# Designing a minibinder for COQ4

The target is ubiquinone biosynthesis protein COQ4 from Bacteroidota.

Target sequence: MKNIRKRIMTYLAHEIALPYFRLMRKGYKFPYTVKQLQRFPDGTVGKELFHFFMNNKLDMLPYYEKHDIKHVVLGYPPTEEGEVSLQCFMLANGRITFPVLFSVMVGLIIMPDKWNVFSKAWKRGRTTHSLKNLDWFGLVPQQLNIVTNKIFQP

Starting binder sequence: SEEEEDEAIAEETEERFRELLSEGFTMKESLLRLLNEDPRDLYTFLRVESERVGFDFDAYAEDVGGSKREVALRYINQLEKRASSFFGSFFLDN

Modelled complex:
């Protein structure tokens, strides 16, 4: 059975997002390889990021490193629902950029049955201290529980 | 010289890639056609492009192992995993 929705989404991602992504090539260089992540102590963001790659059968790729750290720290899975939830969180937390707005808009349109989930992520983002100046790459050597306690502390 | 040759190969491969996209092929279909046409040129294209943003492609290739064809194929499949989730990490670097 053809998945026409998947084909349309892939086309849109390539034709709209990839050129936009390349224009924003000020990508922060991620200083670690996957083997280096594996060597971090248990409970660190770095070790959990390694587990994230292994558990989800994902390779670490250029341009995706910061986003993958957000998955680990914020606790949203790399599913379509989880990705939209992550962007809802970031939008409500104050990250107002074209990629975030576009992802939320499309997610609301194509997944109306998940609005409760997205609303929960939005509310969580609204009640979280601003992460605008957070150094996501700098979290890698830190203990995840300490990071999340600090971030989500009322 | 070798660096100039790699940049020239990457530029020619990018032009071919864009031609395939303009003909209506998806990203994956286009990359797989490039892989079949010249796996070494595709490998060079992927390496040059990823290293522009500081990605250590040689470390990636060493971890994957195997031939340049096998590394490029793995990379294409991983890109497809990311691209097929429209809401995924592709939109994050802002």

Every structure here is modelled, and every effect on binding is a computed judgment of that modelled interface, not a measurement.

1. What happens when the binder takes V53→K in helix 3 and N94→D at its tail? Predicted binding stays about level, so the starting design remains the current lead. Lysine rests against the target's Y63, as valine did. Residue 94 trades a contact with the target's M24 for a salt bridge to its R95, while binder L21 leaves target H14. A new charge pair need not improve the whole.

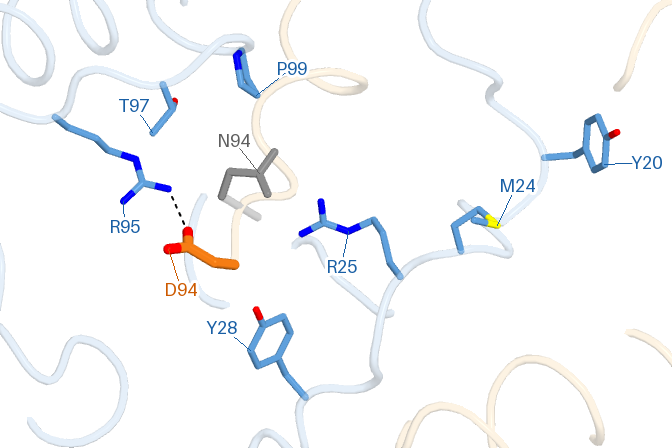
N94→D with the target's M24, R25 and R95; in close-ups the old side chain is gray, the new one orange and the target's residues blue. Throughout, dashed lines are the polar contacts of just the one model drawn; a bond that most other predictions lack is treated as absent in the text.

2. What does reversing a charge in helix 1, R18→E, do? It makes little predicted difference and is set aside. Arginine sat near the like charge of the target's R22, and glutamate forms a salt bridge there instead. However, the binder shifts, its E49 loses a bridge to that same R22, and its F87 gives up some contacts. These changes may cancel.

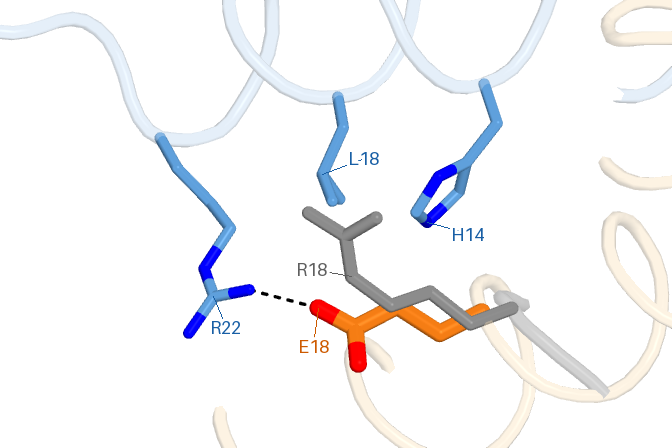
R18→E with the target's H14, L18 and R22.

3. How does the binder respond to L21→E in helix 1 and F91→I in helix 6? The prediction hardly moves, and neither mutation stays. Glutamate drops leucine's contact with the target's H14. As the binder resettles, residue 91 moves from the target's P99 and F102 to its H67 and E83, suggesting that this end can sit in more than one way.

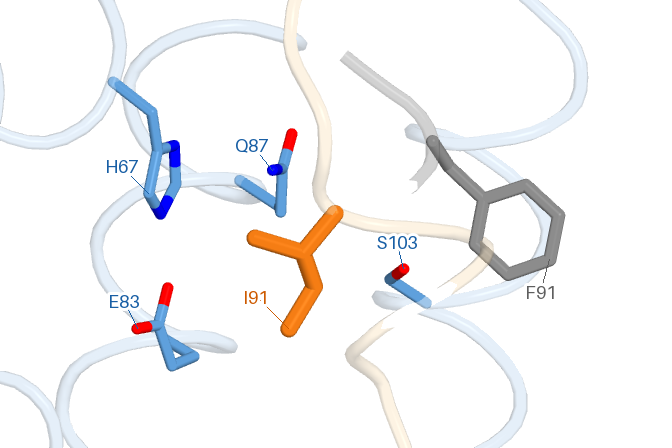
F91→I with the target's H67 and E83, the old binder overlaid on the new pose.

4. What comes of F86→P, in the loop before helix 6? A predicted gain, which makes this the current lead. Phenylalanine lay against the target's M9, F102 and V106; proline keeps V106 and touches K6. Binder F90 also picks up target P99. The smaller side chain may let the neighboring helix settle more comfortably.

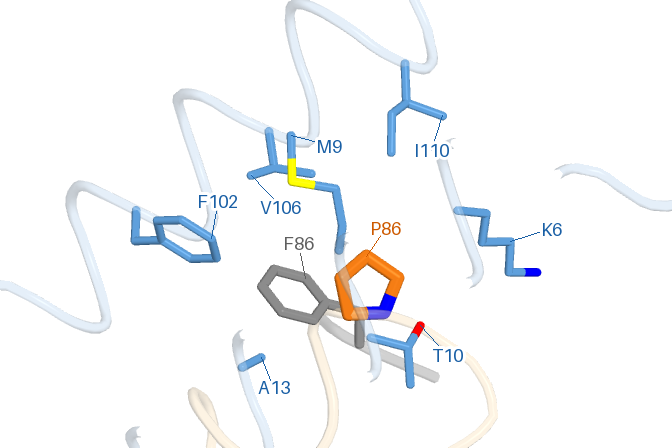
F86→P with the target's K6, M9, F102 and V106.

5. What about L21→I together with F55→L, in the loop after helix 3? The predicted loss is large, and the lead stands. Residue 21 only grazed the target, but F55 spread across the target's M60, L61 and P62, of which leucine reaches just P62. Binder F90 and F91 lose contacts too. The missing ring is the likelier cause, though the step does not isolate it.

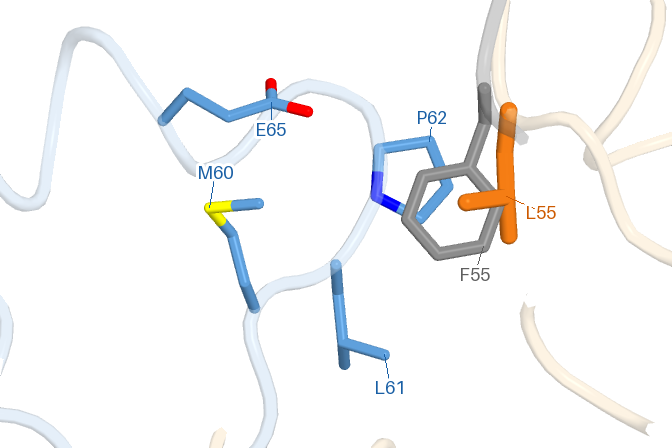
F55→L with the target's M60, L61 and P62.

6. What if helix 6 takes F90→R? The prediction is essentially unchanged, and the lead keeps phenylalanine. That ring touched the target's A13, F98, P99 and F102, whereas arginine finds no lasting partner. The contacts do not explain why giving up this hydrophobic patch costs so little.

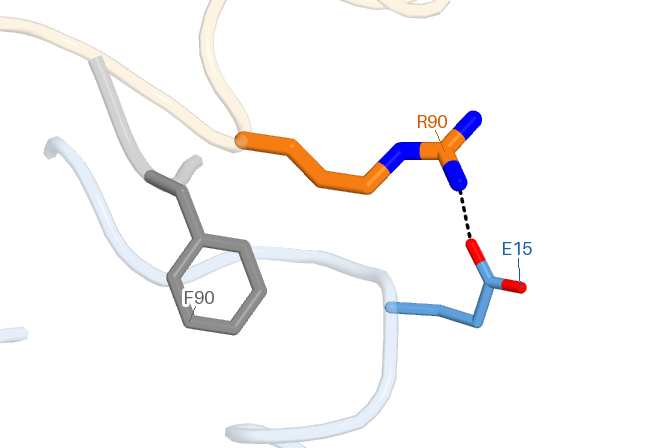
R90 from F90→R with the target's E15, the old binder overlaid on the new pose.

7. Where do L79→F in helix 5 and D93→A near the tail leave the design? About where it was in predicted binding, so both are dropped. Leucine only brushed the target's L61, while phenylalanine covers L61 through Y64. A93 meets target P99 and makes a backbone hydrogen bond with R95. Meanwhile binder Q78 loses its bond to the backbone of target K57, which may offset the additions.

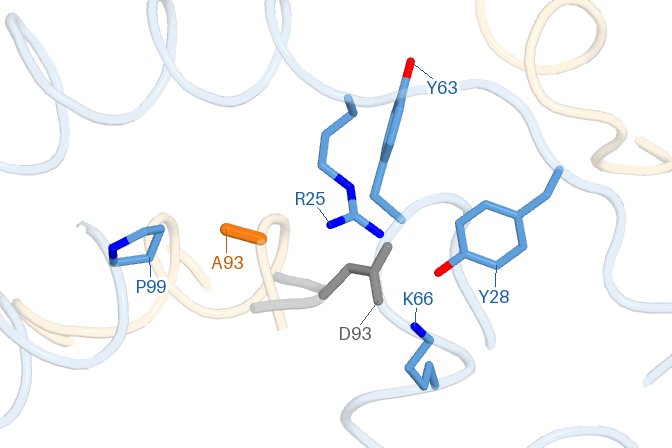
D93→A with the target's R25, Y28 and P99.

8. What does R82→Y do in the binder's helix 5? It brings a large predicted loss and is discarded. Arginine lay along the target's L58 and Y64, hydrogen-bonded to the backbone of D59 and formed a salt bridge with D68. Tyrosine retains these partners and adds L61, but offers D68 only a neutral hydrogen bond. Binder F90 and F91 also shed contacts. The positive charge appears to matter more than added surface.

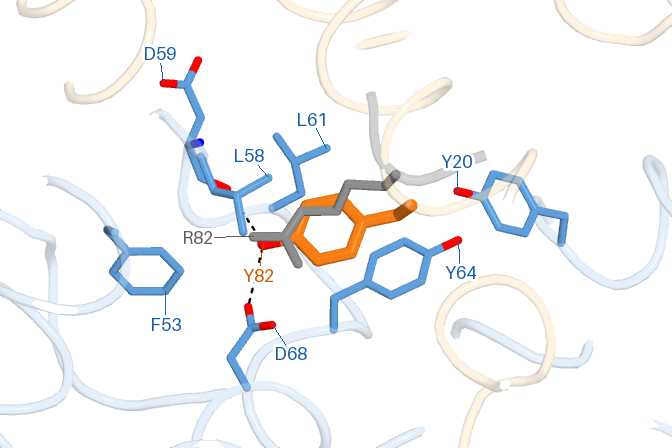
R82→Y with the target's L58, D59, Y64 and D68.

9. What follows from revisiting the loop with P86→V? There is no clear predicted change, and proline stays. Valine keeps the contact with the target's V106 and touches M9 in place of K6. Since either residue serves where phenylalanine did less well, compact size probably matters more than proline's rigidity.

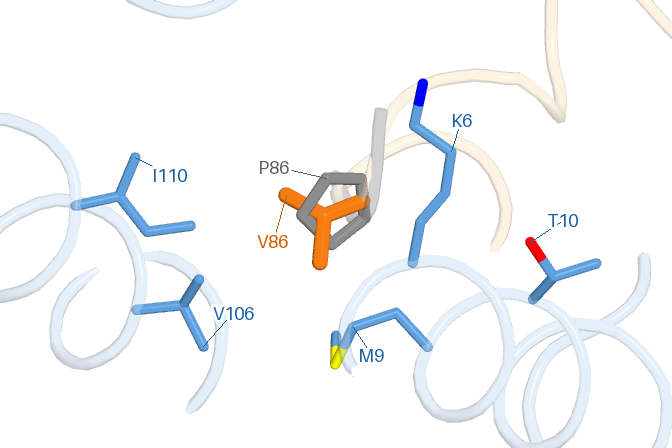
P86→V with the target's K6, M9 and V106.

10. How do F17→Y and L21→F in helix 1 fare alongside R82→L? They produce a large predicted loss, leaving the lead in place. The binder can no longer be positioned reliably, so its new contacts are unknown. Residues 17 and 21 had little hold on the target, while leucine at 82 cannot supply arginine's bonds to target D59 and D68. That makes 82 the suspect, without singling it out.

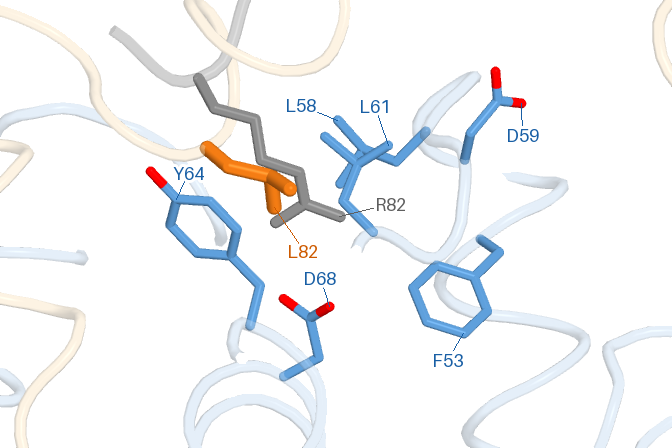
R82→L with the target's L58, D59, Y64 and D68.

11. And if R82→L is paired with R74→N, also in helix 5? Again the predicted loss is large, and the pair is rejected. The model finds no trustworthy arrangement of the complex. In the lead, R74 forms a salt bridge with the target's D59 and R82 with its D68. Removing both charges plausibly leaves these aspartates without partners, though the blame cannot be divided.

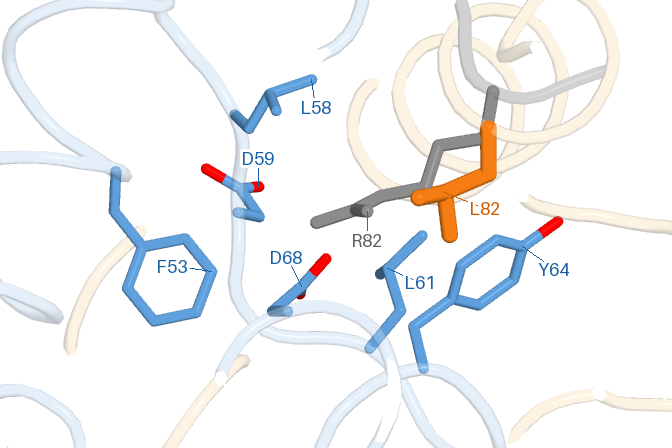
R82→L with the target's D59, Y64 and D68, the variant overlaid on the earlier design's pose.

12. What happens when helix 5 takes Q78→Y, K81→E and R82→F? A steep predicted loss rules the set out, and the binder's placement becomes uncertain. The original residues all touched the target's L58 and hydrogen-bonded to its backbone at K57 or D59. Backbone bonds demand precise geometry, which bulky rings and a reversed charge seem unlikely to reproduce.

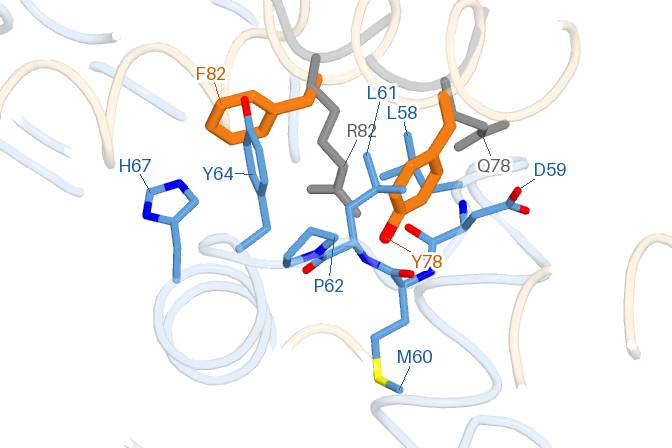
R82→F and Q78→Y with the target's L58, D59, L61 and Y64, the variant overlaid on the earlier design's pose.

13. What is the effect of D63→G in helix 4 with Y75→M in helix 5? The pair earns a predicted gain and becomes the current lead. The aspartate scarcely reached the target's K35, and glycine has no regular partner. Methionine lies against the target's L61 and P62, just as tyrosine did. Its flexible chain may fit them better, but the contacts reveal no clear cause, and neither mutation can claim the credit alone.

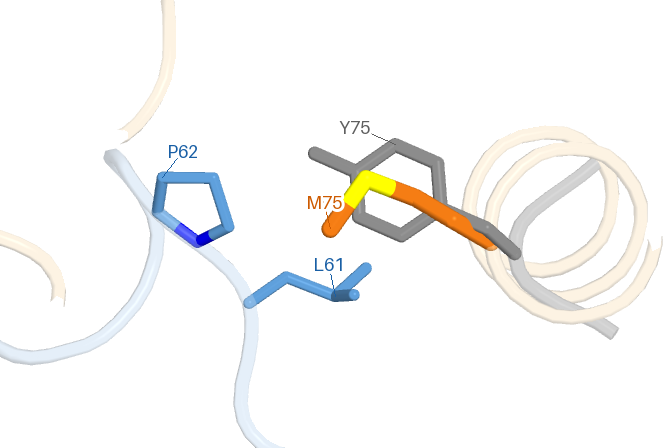
Y75→M with the target's L61 and P62.

14. What results from F25→K in the loop after helix 1, Y60→F in helix 4 and F90→K? The outcome is a large predicted loss, and none is kept. Residue 25 stays off the target. F60 still touches the target's D59 but lacks the hydroxyl that bonded to it. F90, which in this lead meets target A17 and F21, becomes a lysine that merely skims H14 and Y64. Because arginine at 90 was tolerated earlier, the lost hydroxyl is a reasonable suspect, though unproven.

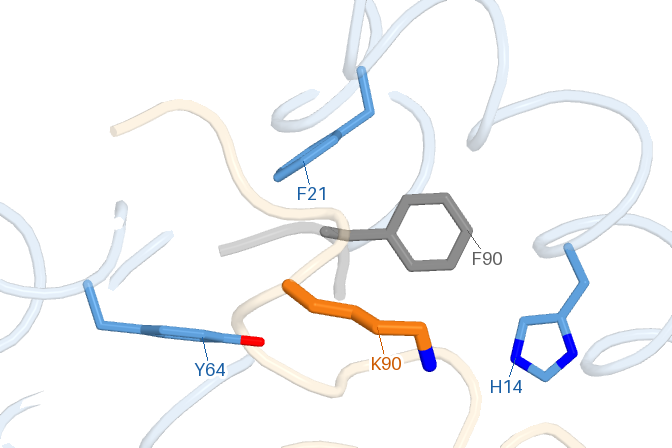
F90→K with the target's H14, F21 and Y64, the old binder overlaid on the new pose.

15. How does the lead take R18→E, F25→Y and V53→A together? With a predicted gain, so all three are carried forward. R18 had no consistent partner here; E18 forms a salt bridge with the target's R22 as binder E49 loses its own. Y25 remains away from the target. Alanine keeps valine's contact with target Y63 but releases P62, perhaps easing a tight fit. R18→E alone was neutral in the starting design, and no mutation is isolated here.

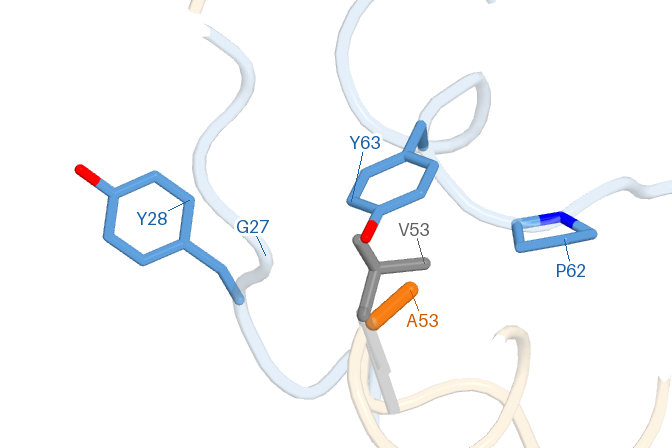
V53→A with the target's P62 and Y63.

16. What does A53→I do at that helix 3 position? The predicted loss is large, and alanine stays. Isoleucine regains the target's P62 alongside Y63, but the binder shifts, parting its E18 from target R22 and its F90 from target A17. A stiff, branched side chain larger than valine may wedge the surfaces apart, where the flexible lysine of step 1 could bend away.

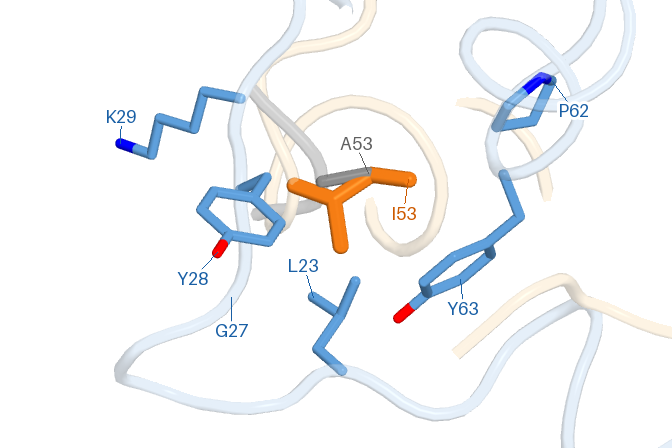
A53→I with the target's Y28, P62 and Y63.

17. And what of A53→D? This gives a plain predicted loss, milder than isoleucine's, and is not adopted. Aspartate adds a contact with the target's P62 and a hydrogen bond to the backbone of Y63, but it places a negative charge near target E65. That repulsion probably outweighs the new bond.

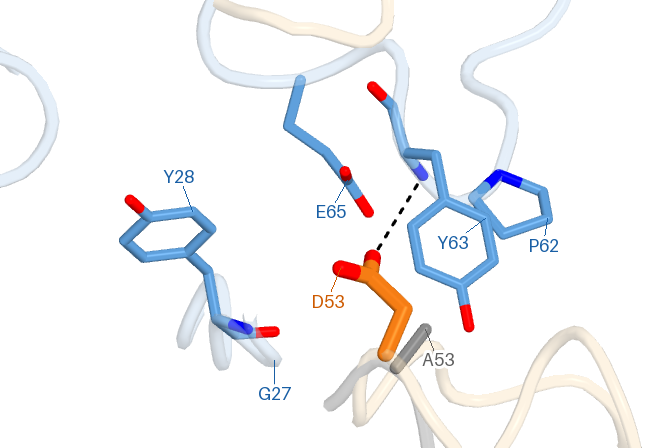
A53→D with the target's P62, Y63 and E65.

The best design overall is the lead from step 15, carrying R18→E, F25→Y, V53→A, D63→G, Y75→M and F86→P. It shows a large predicted gain over the start, with a confidently modelled interface.

Final binder sequence: SEEEEDEAIAEETEERFEELLSEGYTMKESLLRLLNEDPRDLYTFLRVESERAGFDFDAYAEGVGGSKREVALRMINQLEKRASSPFGSFFLDN

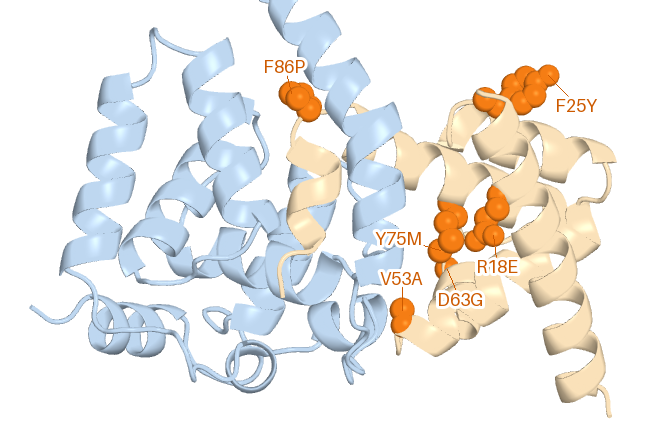
The whole final complex, with the target pale blue, the binder pale orange and the side chains that differ from the start as orange spheres.

What, then, does this target want? The predictions favor a binder that grips the target's K57 to Y63 loop and nearby D68. The best-supported requirement is arginine at binder position 82, since every variant without it suffered a large predicted loss. Around it, R74 and the hydroxyl of Y60 engage target D59, while Q78 and K81 bond to the loop's backbone. Binder F55 and M75 provide hydrophobic cover for target L61 and P62. These surrounding positions were changed only in combinations, so their individual worth is less certain.

Elsewhere, the predictions favor compact side chains: alanine at binder position 53, and proline or valine at 86. Binder F87 nestles among the target's V84, V106, G107 and M111, though it was never varied, and binder E14 and E18 complement target R22. They argue against neutralizing position 82, putting isoleucine or an acid at 53, and assuming that extra contacts mean a better fit.